Q: What is the target?

A: It is a small ubiquitin-related modifier (SUMO) from Anthemideae, possibly one domain of the full protein.

Target sequence: MKPVKSEDKKPFGNQSVHINLKVKSQDGMEVSFRIKRNTKLQTLINEYCDKQSKETKGSVILLNGDHFSAEKTPDELEMEDGDEIEFMLHMDGGGGRSSWI

Q: And where does this 83-residue minibinder meet it?

Starting design: PSMREIMAEMLKDPEFLEAMAEEFKNMEPGKYPYGMQMTMYEAAEEAEAESEDPEMQRMARRLMRRTKRNMYRMMRMMMRMMQ

Folding the sequences together gives this model.
């Protein structure tokens, strides 16, 4: 009974339930994750910080140089497999644009 | 008409829009000049706003994201090489 996370909406439109994303930090570390396309990105950020023993407070997360809301999912941001997210501490890369959305 | 306007008109053709989105999917970030990619971004933005077809709207947004991604990567590569 453990079919999966991709089961029951697949036949009618879902091509892929999961997406592979990379998180790259200022110190050169790059970690790959595989999450569901309907998972809030905050979950990915929390997992990244746990694995890297980093704090989430005061951090800035960028997609292609722009801030994005971690409450959104990969589907809502229309991310593609293999997309990269930058993790920066203490806003020193600053997306003052907040042009996301 | 401006280059942006010309490109936006060409992007109304679904085949052309799809081809441009595919061209920017895996291209080397520096293949096209930064200004041309900015123009393509703006043209795609206009095409998305003018289209009534959801699939063309999605493809236009995809082209916008890919051009922005490539421009960002170009800037990061240049900044990295200058250090």
């Amino acid at each position: 009974m453990k079919p999966v996370k991709s089961e029951d909406k697949k036949p009618f439109g879902n091509q892929s339930v999961h997406i592979n994303l990379k998180v790259k930090s200022q110190d050169g570390m790059e970690v790959s994750f595989r999450i569901k396309r309907n998972t809030k990105l905050q979950t990915l950020i929390n997992e990244y910080c746990d694995k890297q023993s980093k704090e989430t407070k005061g951090s800035v997360i960028l997609l292609n140089g722009d801030h994005f809301s971690a409450e959104k999912t990969p589907d809502e941001l229309e991310m593609e497999d293999g997309d990269e997210i930058e993790f920066m501490l203490h806003m020193d890369g600053g997306g003052g644009r907040s042009s996301w959305i | 008409p401006s280059m942006r306007e010309i490109m936006a008109e060409m992007l109304k053709d679904p085949e052309f829009l799809e081809a441009m989105a595919e061209e920017f999917k895996n291209m080397e970030p520096g293949k096209y000049p930064y200004g041309m990619q900015m123009t393509m971004y703006e043209a795609a933005e206009e095409a998305e706003a003018e289209s009534e077809d959801p699939e063309m709207q999605r493809m236009a947004r995809r082209l916008m994201r890919r051009t922005k991604r490539n421009m960002y990567r170009m800037m990061r590569m240049m900044m990295r090489m200058m250090q």

A: The binder's fourth helix lays arginines, a lysine and a tyrosine along an acidic surface that includes target D66, E78, E80, D83 and E86. The effect of each substitution is inferred from predictions, and structures and outcomes alike are computed rather than measured. Each variant is compared with its parent, the best design so far.

Q: What does R to Q at position 76 do?

A: The modelled interface improves. On the binder's fourth helix, R76 forms a salt bridge with target E86, whereas the neutral glutamine only grazes it. Binder R69 also loses its salt bridge to target D83. These losses do not explain the gain, but Q76 is carried forward.

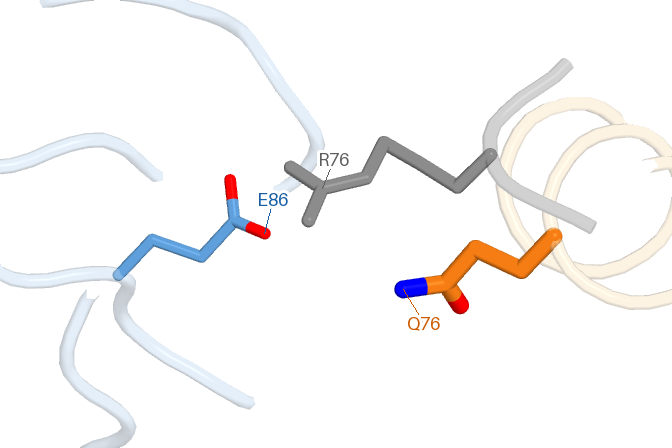
R to Q at binder position 76 beside target E86, with the old side chain gray, the new one orange and target residues blue. Only one of the repeated predictions is pictured each time, with dashes for its possible hydrogen bonds; a bond that most other predictions lack is treated as absent in the text.

Q: What about Y to V at position 34?

A: Predicted binding is reduced. Y34, on the binder's third helix, brushes target W100 and I101, while valine makes no lasting contact, perhaps because it is too short. The binder shifts, setting K68 against target N64 and restoring the bridge from R69 to target D83, but the parent stays.

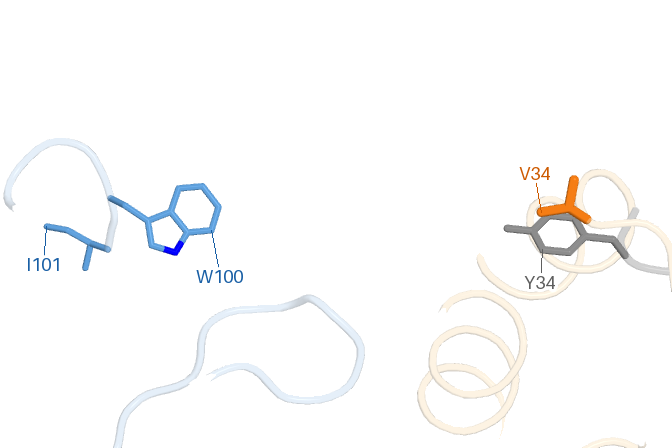
Y to V at binder position 34, with target W100 and I101.

Q: And M to F at position 38, together with R to Q at position 58?

A: The modelled interaction gets weaker. In the parent, M38 on the third helix rests against target I101, and R58 on the fourth just reaches target E78. The variant has no reliable placement, so its contacts are unknown, and neither substitution can be singled out.

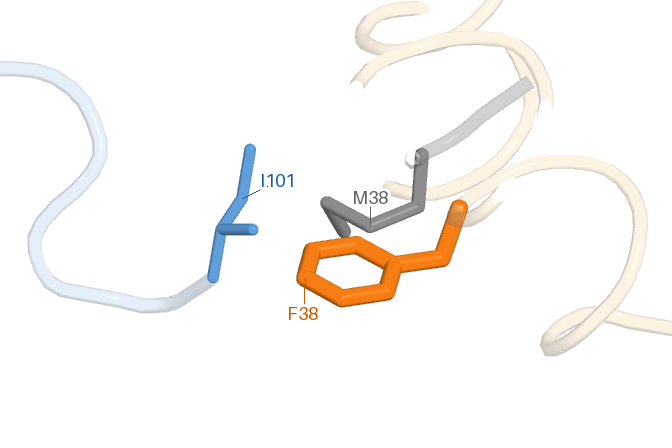
M to F at binder position 38, with target I101.

Q: How does R to Y at position 61 fare?

A: It is predicted to weaken binding. R61, on the fourth helix, lies against target E78 and forms a salt bridge with it. Tyrosine cannot supply that positive charge, which may be why the binding arrangement becomes uncertain.

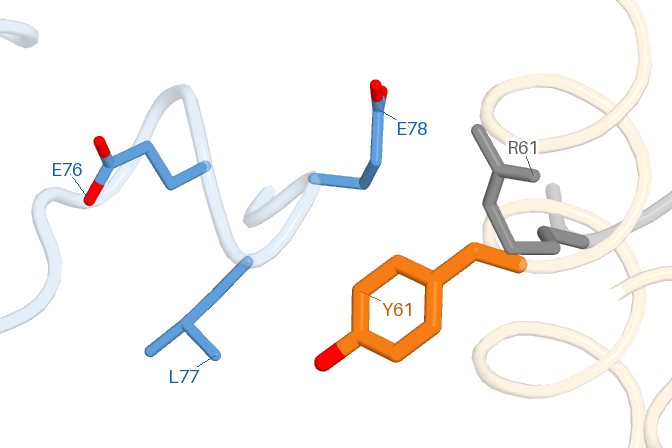
R to Y at binder position 61, with target E76, L77 and E78.

Q: What happens with Y to K at position 34?

A: The modelled interface deteriorates. Like valine, lysine loses the tyrosine's light contact with target W100 and I101, suggesting that an aromatic ring suits these greasy neighbours better. Elsewhere, binder R69 regains its bridge to target D83, but binder R80 comes near the like-charged target K24.

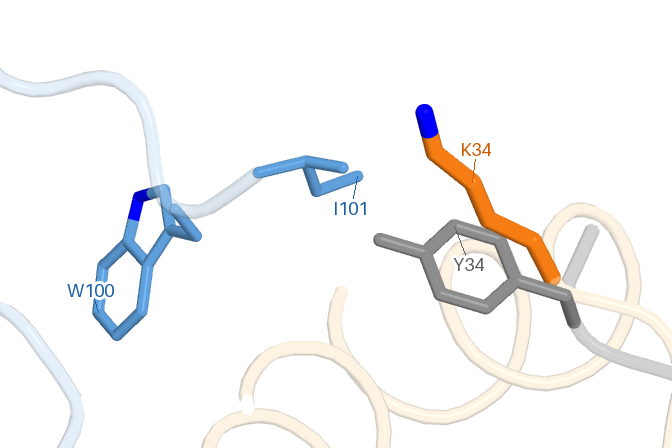
Y to K at binder position 34, with target W100 and I101.

Q: And R to N at position 66?

A: Predicted binding is greatly reduced. R66 extends from the fourth helix to form a salt bridge with target E80. Asparagine is shorter and neutral, so it probably cannot replace that link, and the variant finds no convincing position on the target.

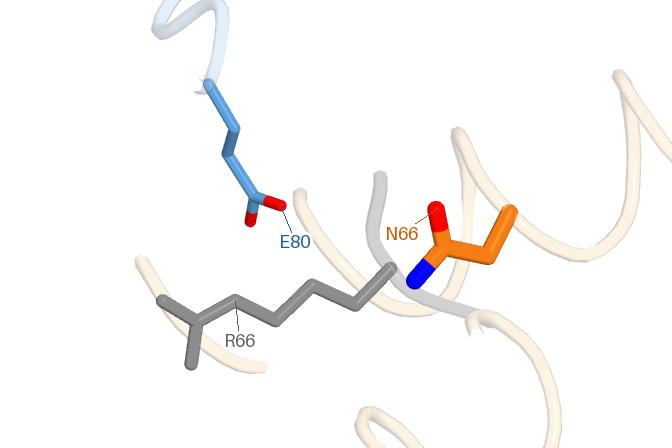
R to N at binder position 66, with target E80.

Q: What follows from Y to I at position 72?

A: The modelled interaction gets much weaker. Y72, also on the fourth helix, packs against target N64, G65, E86 and W100 and hydrogen-bonds to E86. Isoleucine has neither the broad ring nor the hydroxyl, a plausible reason why no dependable complex emerges.

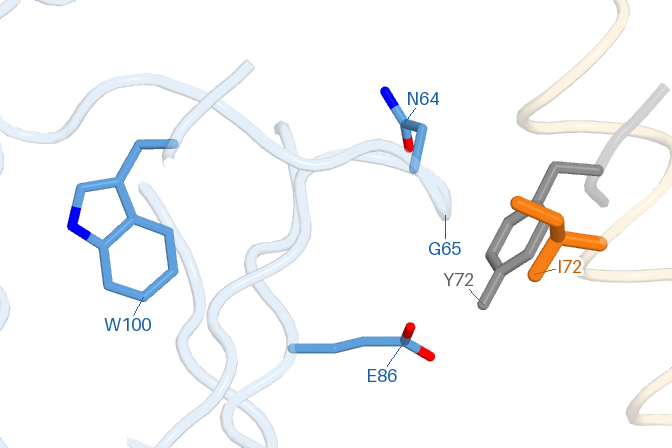
Y to I at binder position 72, with target N64, G65, E86 and W100.

Q: What about M to F at position 71 with Y to E at position 72?

A: The pair is predicted to weaken binding sharply. In the parent, both fourth-helix residues rest on target W100. Glutamate removes the ring at 72 and could repel target E86, while phenylalanine is stiffer than methionine. The variant's placement is uncertain, and the two effects cannot be separated.

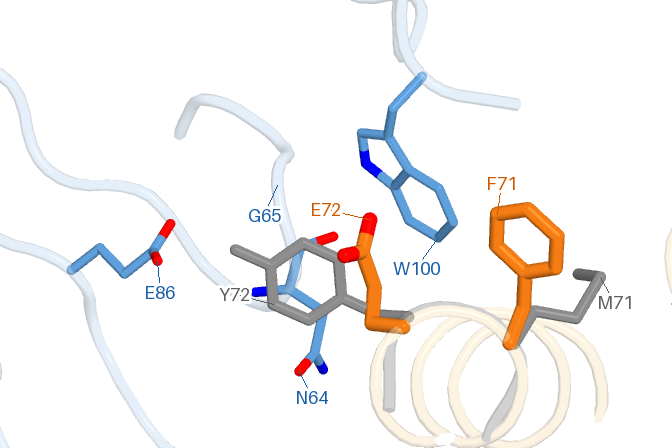
Y to E at binder position 72 and M to F at 71, laid onto the parent's pose, with target N64, G65, E86 and W100.

Q: And R to Q at position 66 with R to H at position 69?

A: The modelled interface deteriorates badly. In the parent, both arginines form salt bridges with target E80, and R69 also lies against target N64. Glutamine is neutral and histidine mostly so, which likely strips E80 of its partners. No trustworthy arrangement remains to show what each contributes.

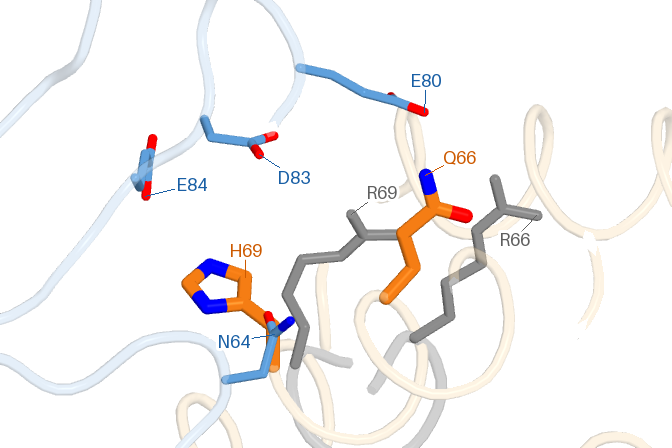
R to H at binder position 69 and R to Q at 66, with target N64, E80, D83 and E84.

Q: How about Y to R at position 72 with R to E at position 73?

A: Predicted binding falls steeply. The pair removes the well-packed tyrosine and reverses the charge of its neighbour, which only skims target G82 in the parent. Losing the ring or bringing an acid toward an acidic surface could each matter, but the complex is too uncertain to tell.

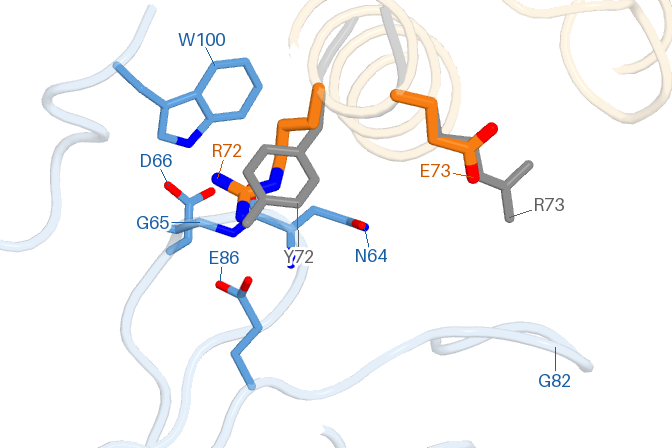
Y to R at binder position 72 and R to E at 73, laid onto the parent's pose, with target N64, G65, D66, G82, E86 and W100.

Q: What does K to I at position 68 do?

A: The modelled interaction becomes far weaker, with no settled placement. From the fourth helix, K68 forms a salt bridge with target D66, hydrogen-bonds to S98 and packs against W100. Lysine offers a greasy stem and a charged tip, and isoleucine presumably falls short by offering only grease.

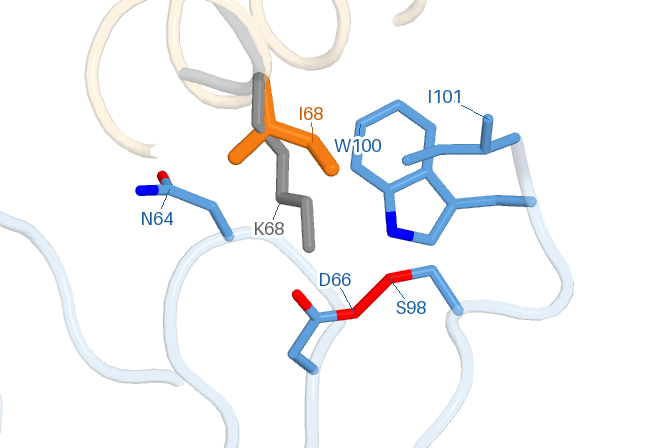
K to I at binder position 68, laid onto the parent's pose, with target N64, D66, S98, W100 and I101.

Q: And R to Y at position 58?

A: Predicted binding is greatly improved. Where arginine hardly reaches target E78, tyrosine packs against P11, F12 and E78, and binder P54 now settles on target F12 too. The ring seems to extend the interface onto a nonpolar patch. This variant becomes the parent.

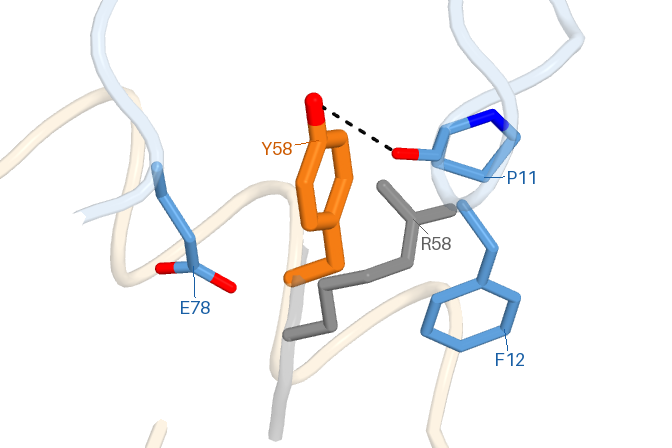
R to Y at binder position 58, with target P11, F12 and E78.

Q: What about Y to R at both positions 58 and 72?

A: The modelled interface deteriorates severely. R58 holds no lasting contact. R72 still lies against target N64, G65 and E86 and forms a salt bridge with E86, but misses W100. The binder shifts and R69 bridges to target D83, while binder Y41, P54 and K68 lose their packing on target I101, F12 and W100, respectively. New salt bridges apparently do not compensate for lost packing.

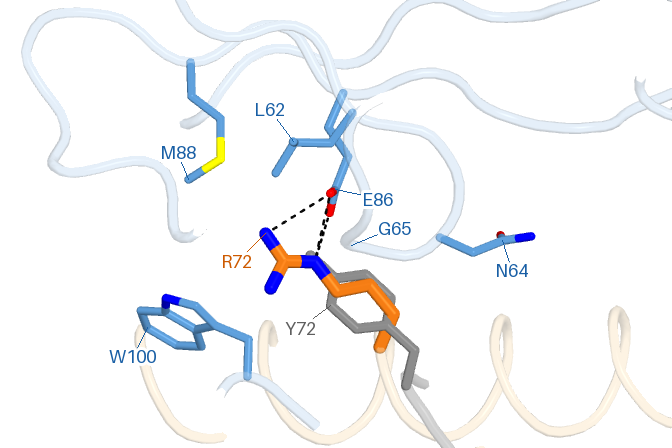
Y to R at binder position 72, with target L62, N64, G65, E86, M88 and W100.

Q: How does P to S at position 33 fare alongside Y to F at position 34?

A: Together they are predicted to strengthen binding. Position 33, in a binder loop, has no steady contact with the target before or after. F34, lacking the hydroxyl, packs against target W100, which tyrosine only brushes. That could explain the gain, though serine may contribute by loosening the loop. Both are carried forward.

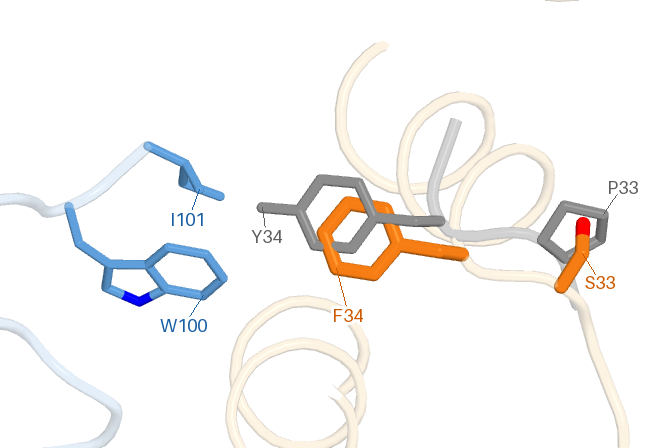
Y to F at binder position 34 and P to S at 33, with target W100 and I101.

Q: And P to D at position 54 with E to G at position 55?

A: The modelled interaction gets much weaker, and the binder's position becomes doubtful. Both parent residues, at the start of the fourth helix, lie against target F12. Aspartate trades a nonpolar ring for a charge, and glycine removes a side chain, so either could disrupt that packing.

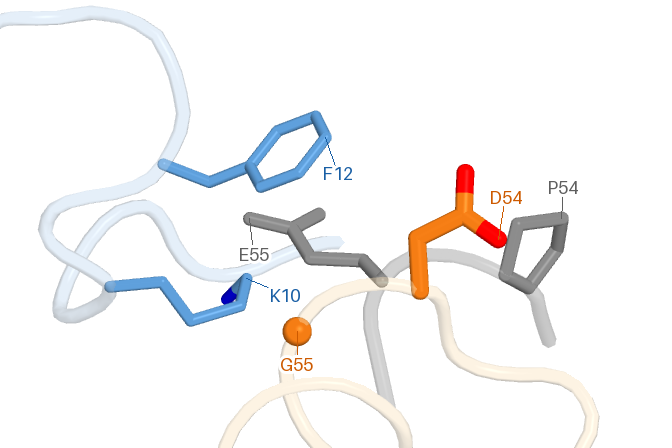
E to G at binder position 55 and P to D at 54, with target K10 and F12.

Q: What happens with R to G at position 65?

A: Predicted binding drops sharply, leaving no reliable arrangement. R65, midway along the fourth helix, grips target E78 through packing, a salt bridge and a hydrogen bond to its backbone. Glycine can replace none of these and may also destabilize the helix.

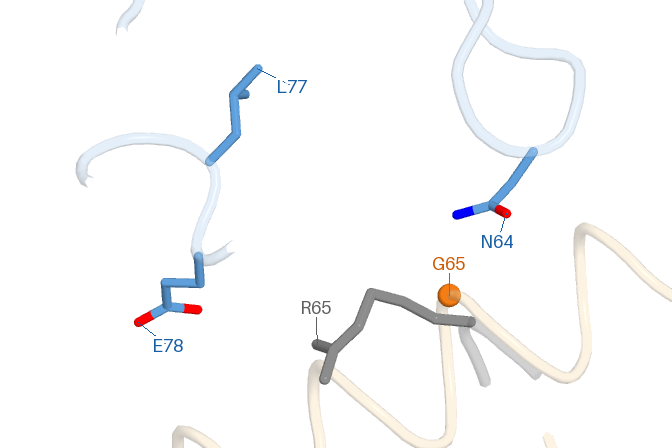
R to G at binder position 65, with target N64, L77 and E78.

Q: What about M to L at position 71?

A: It is predicted to weaken binding greatly. M71 rests on target W100, but leucine makes no stable contact. The binder shifts, its F34 and M38 leave target W100 and I101, and its R65 trades the salt bridge with target E78 for one with D83. Methionine's flexible, unbranched reach seems to matter beyond hydrophobicity alone.

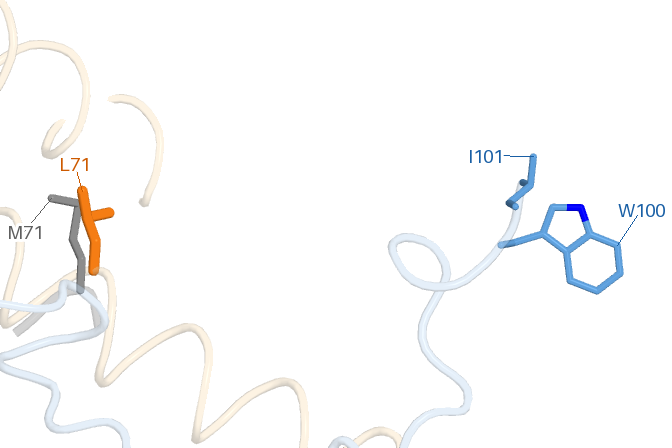
M to L at binder position 71, with target W100 and I101.

Q: And R to F at position 61?

A: The modelled interface deteriorates heavily, and the placement is uncertain. Phenylalanine, like tyrosine before it, cannot reproduce the salt bridge to target E78. Both results suggest that this position needs its positive charge.

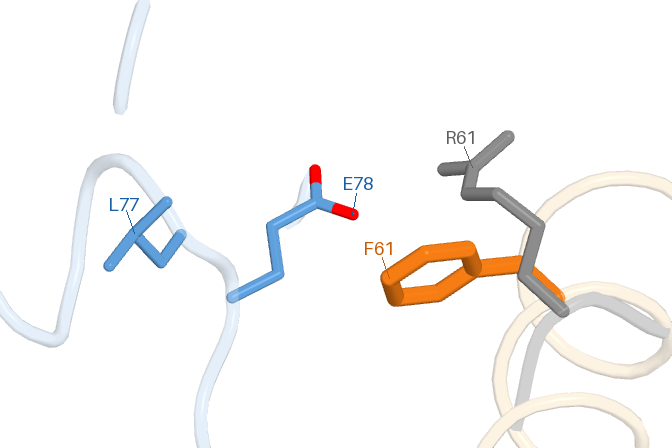
R to F at binder position 61, with target L77 and E78.

Q: What does Y to R at position 58 do alone?

A: Predicted binding is much reduced. Tyrosine packs against target F12 and E78, while arginine only grazes E78. The binder shifts, and its K68 meets target N64. This reversal supports the inference that the ring matters more here than charge.

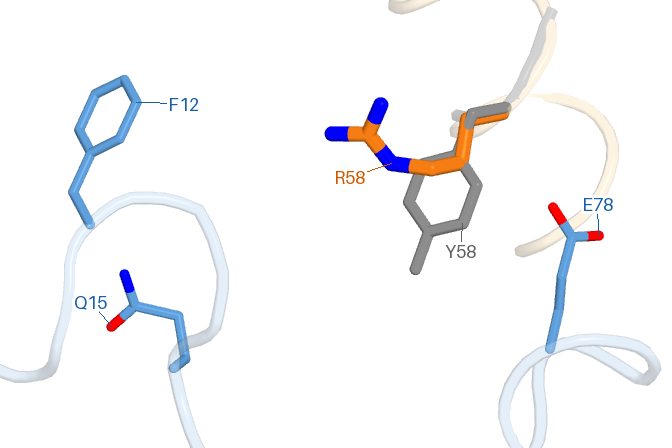
Y to R at binder position 58, with target F12, Q15 and E78.

Q: Which design is best overall?

A: It combines P to S at position 33, Y to F at 34, R to Y at 58 and R to Q at 76. Its predicted binding is greatly improved over the start, and its interface is modelled with confidence.

Final design: PSMREIMAEMLKDPEFLEAMAEEFKNMEPGKYSFGMQMTMYEAAEEAEAESEDPEMQYMARRLMRRTKRNMYRMMQMMMRMMQ

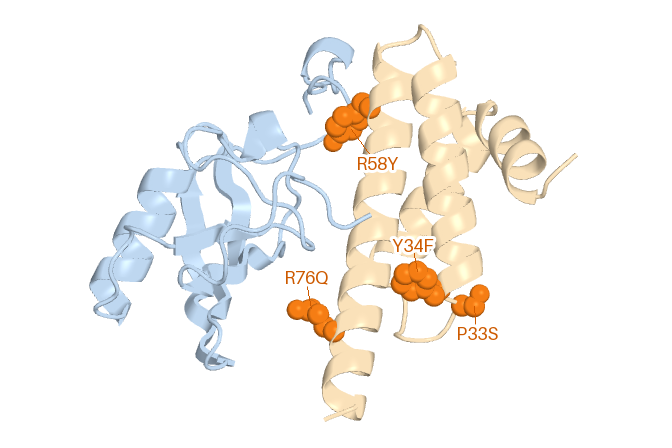
The whole final complex, with the target pale blue, the binder pale orange and side chains that differ from the start as orange spheres.

Q: So what does this target want from a binder?

A: The predictions favor a positively charged helix flanked by nonpolar packing. Binder R61 and R65 pair with target E78, R66 with E80, and K68 with D66, while R69 lies against N64. On one flank, binder Y58, helped by P54 and E55, covers target F12. On the other, binder F34, K68, M71, Y72 and M75 gather around target W100, with M38 and Y41 on I101. Target E86 takes hydrogen bonds from binder Y72 and Q76, both neutral.

The predictions disfavor removing the charges at binder positions 61, 65, 66 and 68, giving up the rings at 34, 58 and 72, or putting leucine at 71. They also caution against adding positive charge everywhere on account of the acidic surface, since tyrosine at 58 and glutamine at 76 both outperform arginine.